# Designing a minibinder against an acyl-CoA-binding protein

A phenylalanine at the start of a short helical stretch was the most distinctive residue of this site, with all three helices of the starting minibinder gathered around it or its neighbors. The target was an acyl-CoA-binding protein from Comamonadaceae, and the binder was 94 residues long.

Target sequence: MSDLNTAFEAAKEAALNMSERPDNQTLLKLYGLYKQGAHGDNNEPKPGFTDFVASAKWNAWNQCKGMAQDDAKQQYIDMIQELL

Starting binder: SNFIEALVDNFEEVNKKFEKVLKEIRKIFKKARKKGIPVKEPVEEAFKTLRKFEKKVGLQISEEQMAEIIAEEAGPTPEAEEIKEEARKLYARN

Predicted structure:
């Protein structure tokens, strides 16, 4: 396992140590970076417009489309560390 | 699974608030149709209701989503494209 992948796994657990719940926009950005880092580009069908949370999750991941998985992992790690 | 993913998966209060907003928009259009009010006015009310929702939950609705949500909740109507265009105009100004 690379040092980056080890840090990525550690950042996922370190999120439990945040002193405050981040706002919803920040949570969705972290969600998108996690999905891009873990799975790569979003190729899932777009949810219906009236399923707001599913749409928000899909859009957050879709905004990362084209970002290399390792870049997304690094951004996720950096953002978690700023929130600790 | 991780903590951030679990938090986002449990946006249940956001969904509950959104469902109430959709019901409100449906009522706005039903009242307007009953009174013979042109679609511009209920579109403006619906748009404002969605902007209040955005502020309440701290999330943005895109222009495309705004237009589609309002037209969907207005129900089947020959005016569906007019409703979308009016919503897009409001979004561009606001």
């Amino acid at each position: 396992m690379s040092d980056l992948n080890t840090a990525f796994e550690a950042a996922k657990e370190a999120a439990l140590n945040m002193s405050e719940r981040p706002d919803n926009q920040t949570l969705l950005k972290l969600y998108g970076l996690y999905k891009q880092g873990a799975h790569g580009d979003n190729n899932e069908p777009k949810p219906g417009f009236t399923d707001f949370v599913a749409s928000a999750k899909w859009n957050a991941w879709n905004q990362c489309k084209g970002m290399a998985q390792d870049d997304a992992k690094q951004q996720y790690i950096d953002m978690i560390q700023e929130l600790l | 699974s991780n903590f951030i993913e679990a938090l986002v998966d449990n946006f249940e209060e956001v969904n509950k608030k959104f469902e109430k907003v959709l019901k409100e928009i449906r009522k706005i259009f039903k009242k307007a149709r009953k009174k013979g009010i042109p679609v511009k006015e209920p579109v403006e009310e619906a748009f404002k209701t969605l902007r209040k929702f955005e502020k309440k939950v701290g999330l943005q609705i895109s222009e495309e989503q705004m237009a589609e949500i309002i037209a969907e909740e207005a129900g089947p109507t020959p005016e569906a494209e007019e409703i979308k265009e009016e919503a897009r105009k409001l979004y561009a100004r606001n």

None of these binders was made or assayed, and every structure and binding effect is a prediction.

That phenylalanine was the target's F52, which followed a loop containing F49, T50 and D51. Binder helix 1 began among target A15, L27, L30 and I80, passed L28 and V53, and continued to F52. Helix 2 and the loop after it met target N24 and F52, while helix 3 lay against F49. Each design introduced several replacements into the binder and was compared with the current lead, initially the starting sequence.

## Helix 1 and its neighboring loops

The first design, E5R/F11W/L22V/I69E, ranked lower than the start. In helix 1, binder F11 had nestled among target N24, L27, L28 and V53. The larger tryptophan hydrogen-bonded to N24 but lost L27. R5 left target Y31, V22 left T50, and E69 only grazed F49. New hydrogen bonds formed elsewhere too, but apparently did not compensate for the lost packing.

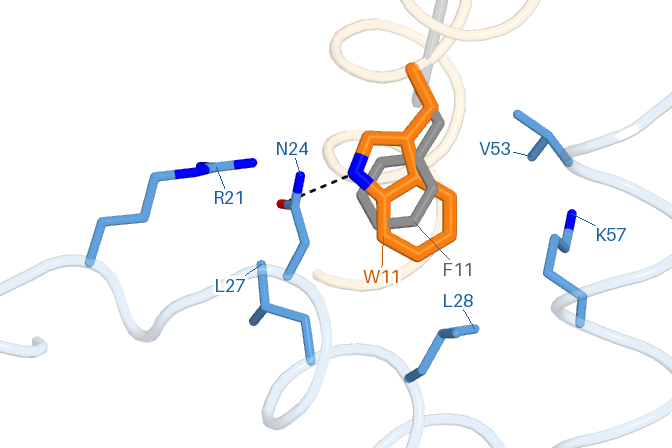
F11W is shown with the old side chain in gray, the new one in orange, and target residues including N24, L27, L28 and V53 in blue. Here and below, any dashes link polar atoms that lie close in one sampled model; some don't hold up in repeat predictions, and the text doesn't count them.

F3K/V8A/D9R/L59T was computed to be strongly unfavorable. The model could not place this binder reliably, so only the old contacts offered clues. Binder F3, V8 and L59 had covered greasy surface at target L16, L27 and L28, respectively, and their successors were charged or smaller. D9R also turned the salt-bridge partner of target K57 into a like charge.

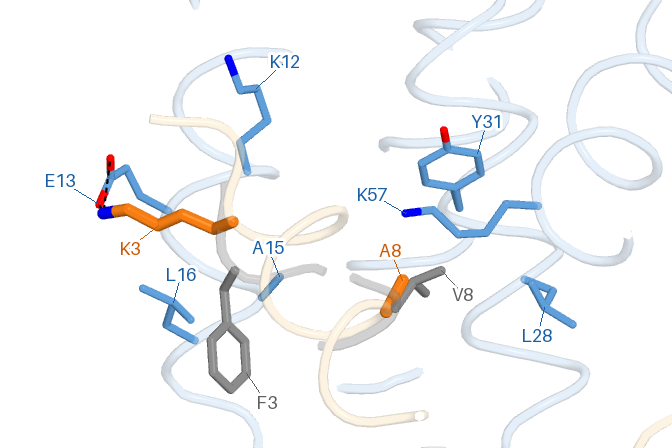
F3K and V8A appear with target A15, L16, L28, Y31 and K57.

With N2S/L7Q/N15Q/Q60P, predicted binding was improved. Binder Q7 stayed against target L27 and added a hydrogen bond to R21, which leucine's side chain could not make. Binder N15 had bonded to the backbone of target V53, and the longer glutamine also reached the backbone of T50 and F52. In the loop after helix 2, P60 gained contact with target Q25, while S2 kept little of the old contact near the binder's N terminus. The added hydrogen bonds plausibly helped, although no replacement was isolated. This design became the current lead.

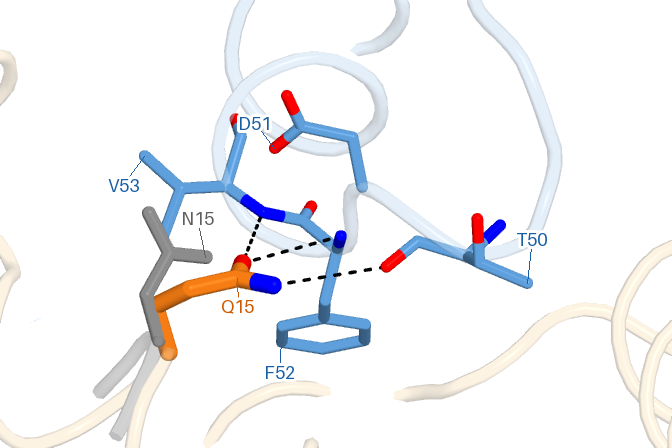
N15Q is drawn beside target T50, D51, F52 and V53.

F11M/E45K/S62P was predicted to be tolerated, ranking about level with the current lead. Flexible, nonpolar methionine met the same target residues as phenylalanine had, suggesting that position 11 did not require a ring. Binder position 45 remained away from the target, and P62 merely brushed target N59. The replacements were not carried forward.

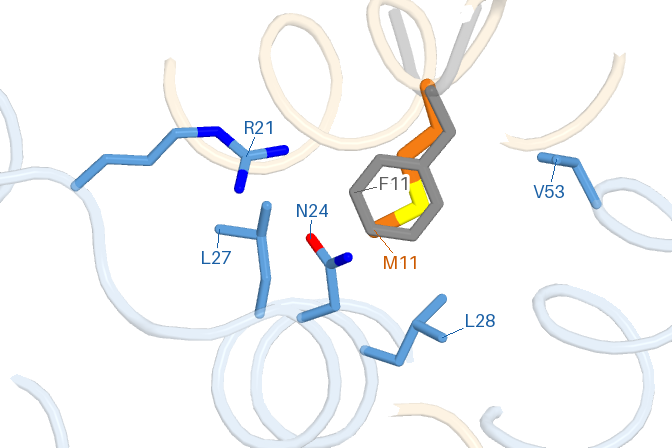
F11M is shown among target N24, L27, L28 and V53.

I4M/F53H/G58E was far inferior by the score, and no dependable bound arrangement emerged. In the current lead, binder I4 had rested against target L30, Y31 and Y76, and binder F53 against target F52. Methionine changed the shape of one hydrophobic contact, and histidine made the other more polar. Glutamate may also have strained a loop where glycine had allowed unusual backbone angles.

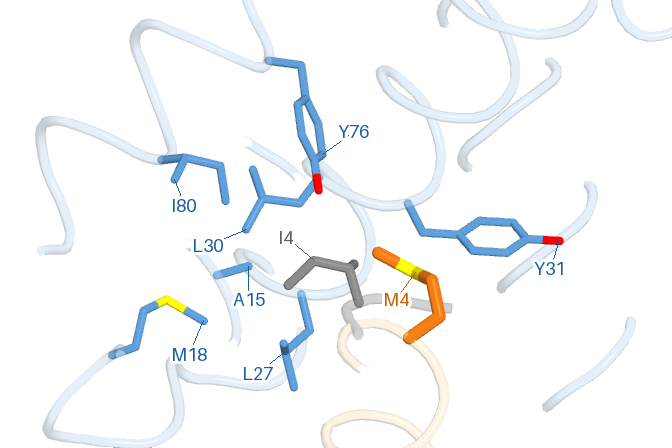
I4M, laid onto the earlier design's pose, appears with target L27, L30, Y31, Y76 and I80.

Predicted binding was greatly reduced by E5Y/F11Y/E68L. Binder Y11 touched target V53 and K57 but left N24, L27 and L28, perhaps because the added hydroxyl did not fit there. Y5 lost the glutamate's contacts with target Y31 and Y34, while L68 remained on F49. Binder F3 also lost target L16 and M18, and Q7 its bond to R21, suggesting that helix 1 had shifted.

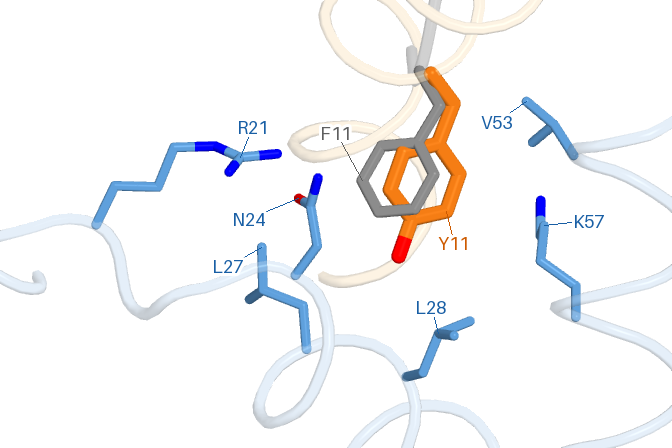
F11Y is drawn with target N24, L27, L28, V53 and K57.

## The target surface from F49 to F52

The design I61D/E68Y/I69Y ranked much lower. In helix 3, Y68 stayed on target F49, and Y69 gained contact with F49 and F52 along with a hydrogen bond to the F49 backbone. In the preceding loop, however, D61 lost isoleucine's contact with F52, and binder L59 and P60 drew away from target Q25. Putting a charge in place of a hydrophobic loop residue may have cost more than the new rings supplied.

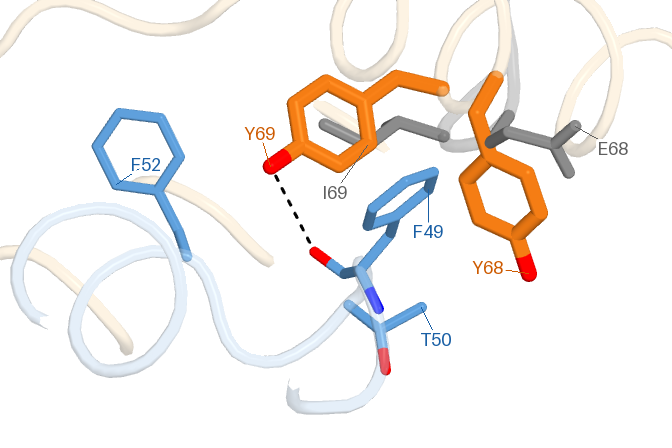
I69Y and E68Y appear beside target F49, T50 and F52.

F11M/F18Y/E73T was predicted to be advantageous. Binder M11 again preserved the phenylalanine's contacts. Further along helix 1, Y18 kept its ring against target T50 and F52 and added a hydrogen bond to the backbone of F49. Position 73 was marginal before and after, though neighboring E72 gained contact with F49. Since F11M had appeared in a neutral design, the tyrosine hydroxyl was an attractive but unproven explanation. All three replacements were kept in the new current lead.

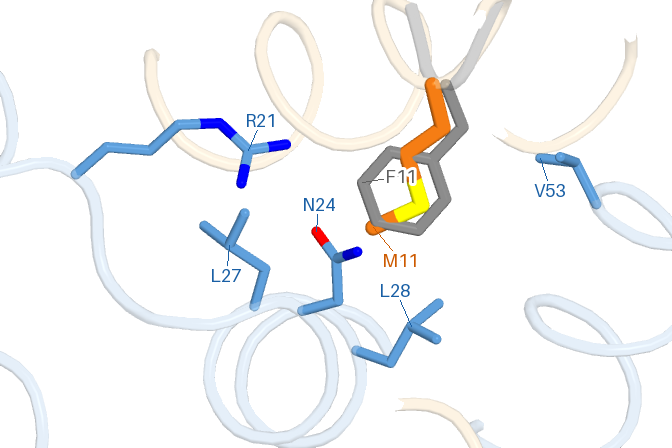
F11M is shown with target R21, N24, L27, L28 and V53.

E5A/F53Y/I69R was computed to be highly unfavorable. Binder F53 in helix 2 had leaned on target F52, whereas tyrosine made no lasting contact with the target. R69 reached F52, but binder E68 lost F49, and A5 touched target Y31 instead of Y34. A hydroxyl may have been harder to accommodate at position 53 than at 18, where it had found a partner.

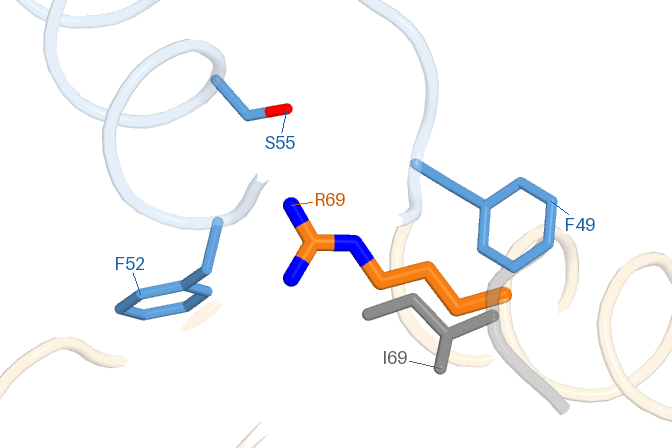
I69R is drawn near target F49, F52 and S55.

Q7L/Y18Q/I70L/T73M ranked far below the current lead. Binder L7 retained target L27 but could not hydrogen-bond to R21. Q18 retained F52 while losing T50 and the bond to the F49 backbone, so a polar group alone did not reproduce tyrosine's contacts. Positions 70 and 73 had little to do with the target in either form, leaving the losses in helix 1 as the likelier cause.

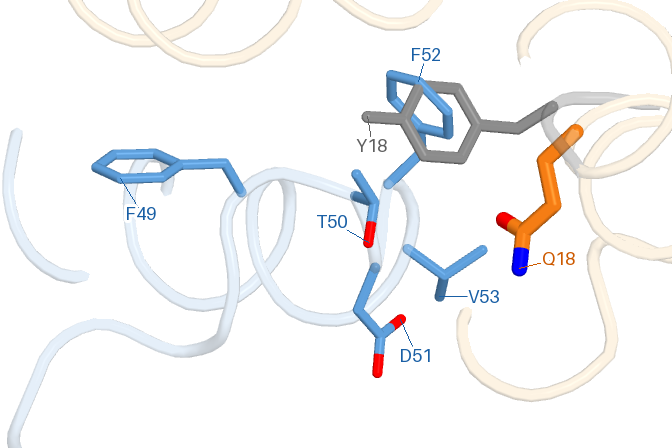
Y18Q appears with target F49, T50, D51, F52 and V53.

For I4T/Y18W/Q65N, predicted binding was reduced. Binder W18 preserved tyrosine's contacts, including the backbone hydrogen bond, and N65 gained a bond to target K46. I4, however, had filled a hydrophobic pocket lined by target A15, L27, L30 and I80. The smaller threonine kept L30, met Y31 and bonded to Y76, but lost the rest, which suggested that a polar contact was poor compensation for filling this pocket.

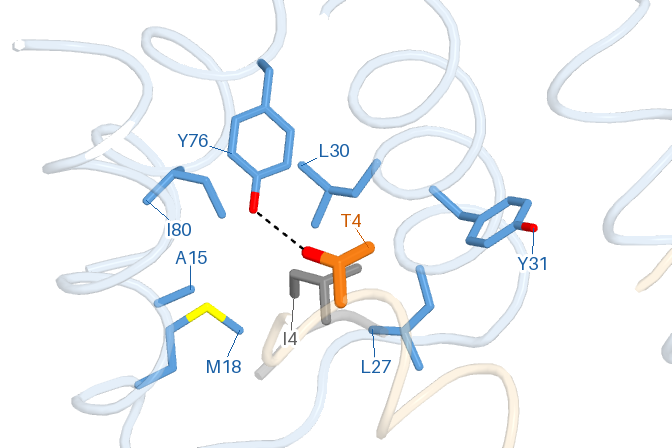
I4T is shown among target A15, L27, L30, Y31, Y76 and I80.

## The binder's loop at 59–61 and the flanking helices

E5D/Q15A/L59P/E72L was predicted to be severely damaging, and the binder's position became uncertain. Alanine removed the amide through which binder Q15 had bonded to the target backbone. Proline shortened and stiffened position 59, where leucine had spanned target N24, Q25, L28 and F52. Either could have mattered, as could changing the glutamates that had touched target Y34 and F49.

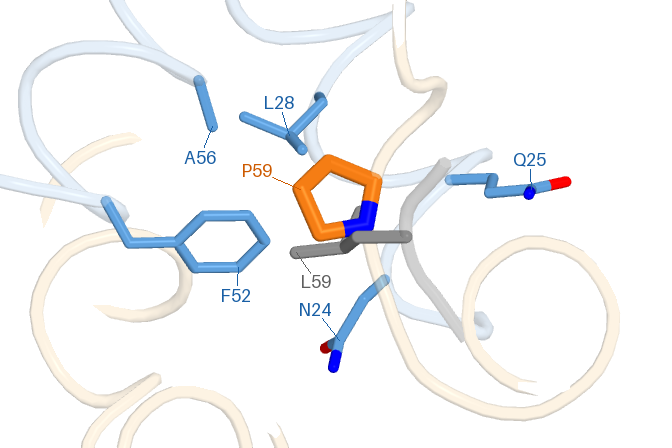
L59P is drawn with target N24, Q25, L28 and F52.

Q7I/Q15N/P60Q was inferior by the score. It restored the starting residues at 15 and 60 and made position 7 nonpolar again. Binder I7 kept target L27 without the bond to R21, and Q60 scarcely reached Q25. N15 bonded to target D51 and the backbone of F52 and V53, but no longer to T50. The result supported the earlier choice of Q7, Q15 and P60 as a group.

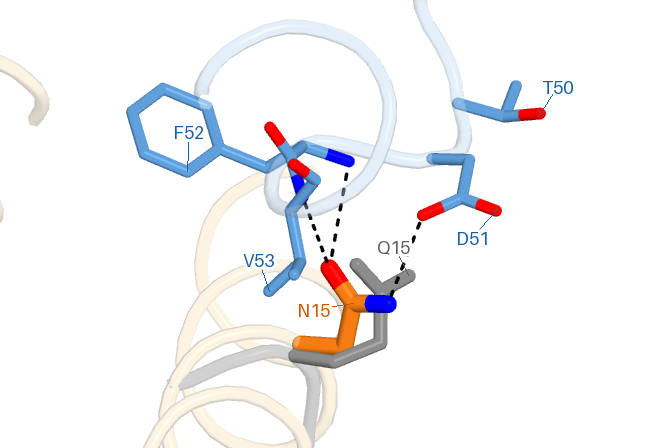
Q15N appears beside target T50, D51, F52 and V53.

Predicted binding was sharply reduced with E5Q/V57G/I61E, for which the model gave no trustworthy complex. Binder E5 had touched target Y34, and the backbone of binder V57 had hydrogen-bonded to N24. Glycine could in principle keep that bond, but might have loosened the end of helix 2. E61, like D61 earlier, put a charge where isoleucine had covered target F52.

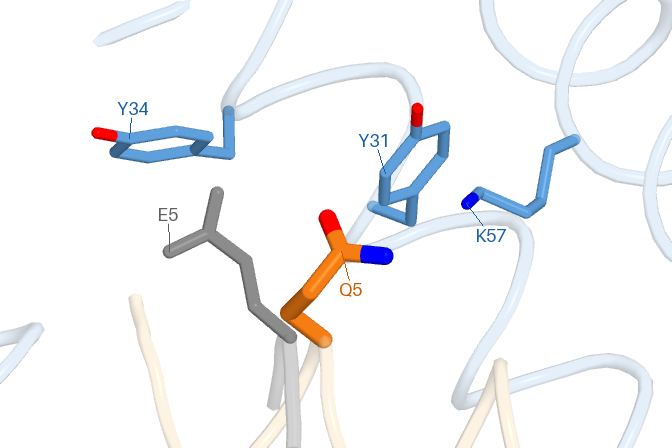
E5Q is shown with target Y31, Y34 and K57.

M11F/Y18M/E72Q also ranked much lower. Binder F11 made the same contacts as methionine, and Q72 only skimmed target F49 and T50. Binder M18 kept F52 but, like glutamine before it, lost T50 and the bond to the F49 backbone. Because phenylalanine and methionine had seemed interchangeable at 11, position 18 was the stronger suspect.

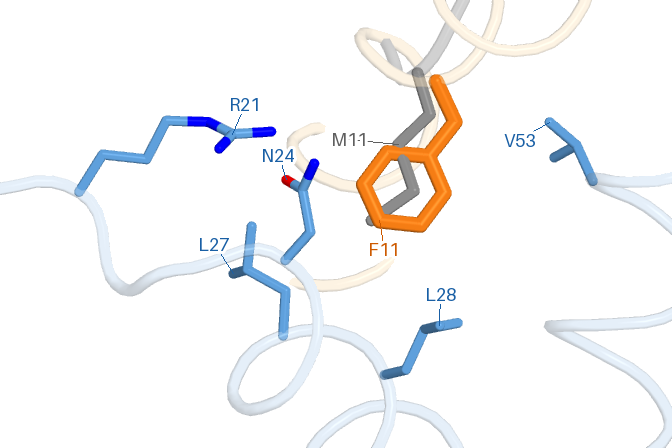
M11F is drawn among target N24, L27, L28 and V53.

The combination E5Q/L22Y/F53L was computed to be very unfavorable. Binder Y22 gained contact with target T50 and bonded to its backbone, but Y18, a helical turn away, lost both T50 and its bond to F49. The two tyrosines may have competed for the same short loop. Binder L53 also failed to maintain phenylalanine's contact with target F52, and Q5 moved from Y34 to Y31.

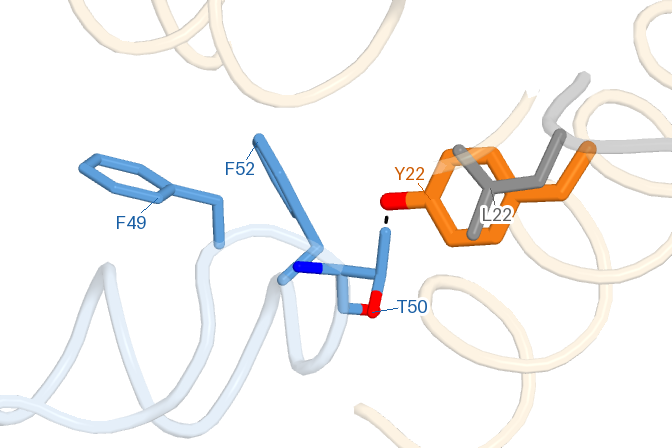
L22Y appears beside target F49, T50 and F52.

L59R/I61L/E68Y/E72Q proved far inferior by the score. Binder R59 kept only target L28 from leucine's broad set of contacts, and L61 hardly reached F52. Y68 and Q72 both stayed on F49. The loop's retreat from F52 offered the simplest explanation, although helix 1 also lost contacts with target L27 and Y34.

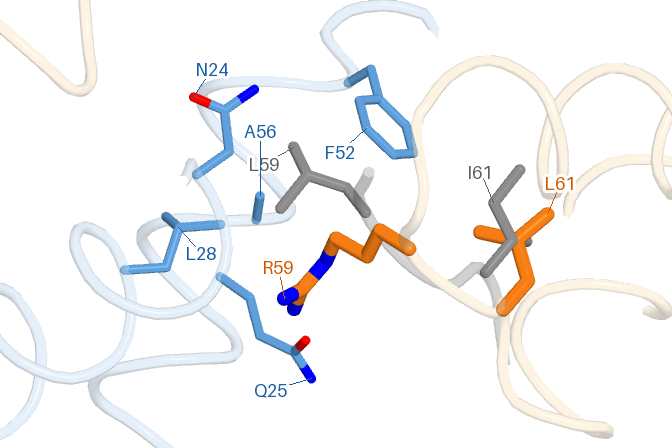
L59R and I61L are shown with target N24, Q25, L28 and F52.

## What the target asked of a binder

The best design overall was the lead established by F11M/F18Y/E73T, which also carried N2S/L7Q/N15Q/Q60P. It ranked far higher than the start, and its interface was predicted with confidence.

Final binder: SSFIEAQVDNMEEVQKKYEKVLKEIRKIFKKARKKGIPVKEPVEEAFKTLRKFEKKVGLPISEEQMAEIIAETAGPTPEAEEIKEEARKLYARN

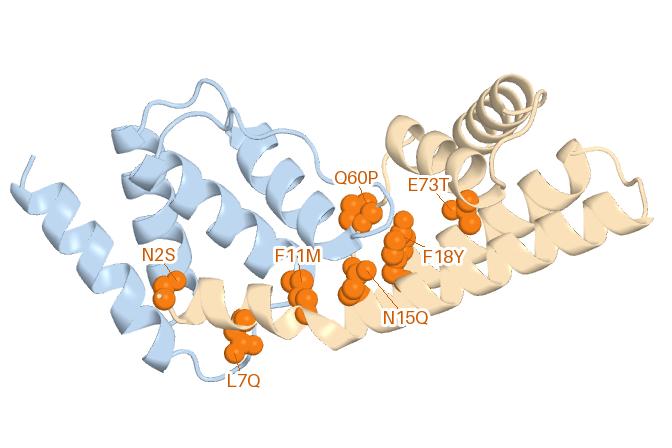
The whole final complex shows the target in pale blue and the binder in pale orange, with side chains that differ from the start as orange spheres.

The predictions favored hydrophobic coverage of two regions, with the caution that replacements were always assessed in groups. Along the target's helices, binder F3, I4 and V8 covered the surface around A15, L16, L27 and L30, and methionine or phenylalanine suited position 11. Around target F52, the preferred binder residues were F53, L59 and I61, with P60 touching target Q25 nearby.

The favored polar groups added hydrogen bonds while staying in close contact with the target. Binder Q7 reached target R21, Q15 reached the backbone of T50, F52 and V53, and Y18 paired an aromatic ring with a bond to the F49 backbone. Binder D9 provided an acidic partner for target K57, and the backbone of V57 met N24.

The predictions argued against charges at binder positions 59 and 61, tyrosine or tryptophan at 11, threonine at 4, nonaromatic residues at 18, and the alternatives tried at 53. Designs that gained hydrogen bonds while giving up hydrophobic contacts repeatedly ranked lower.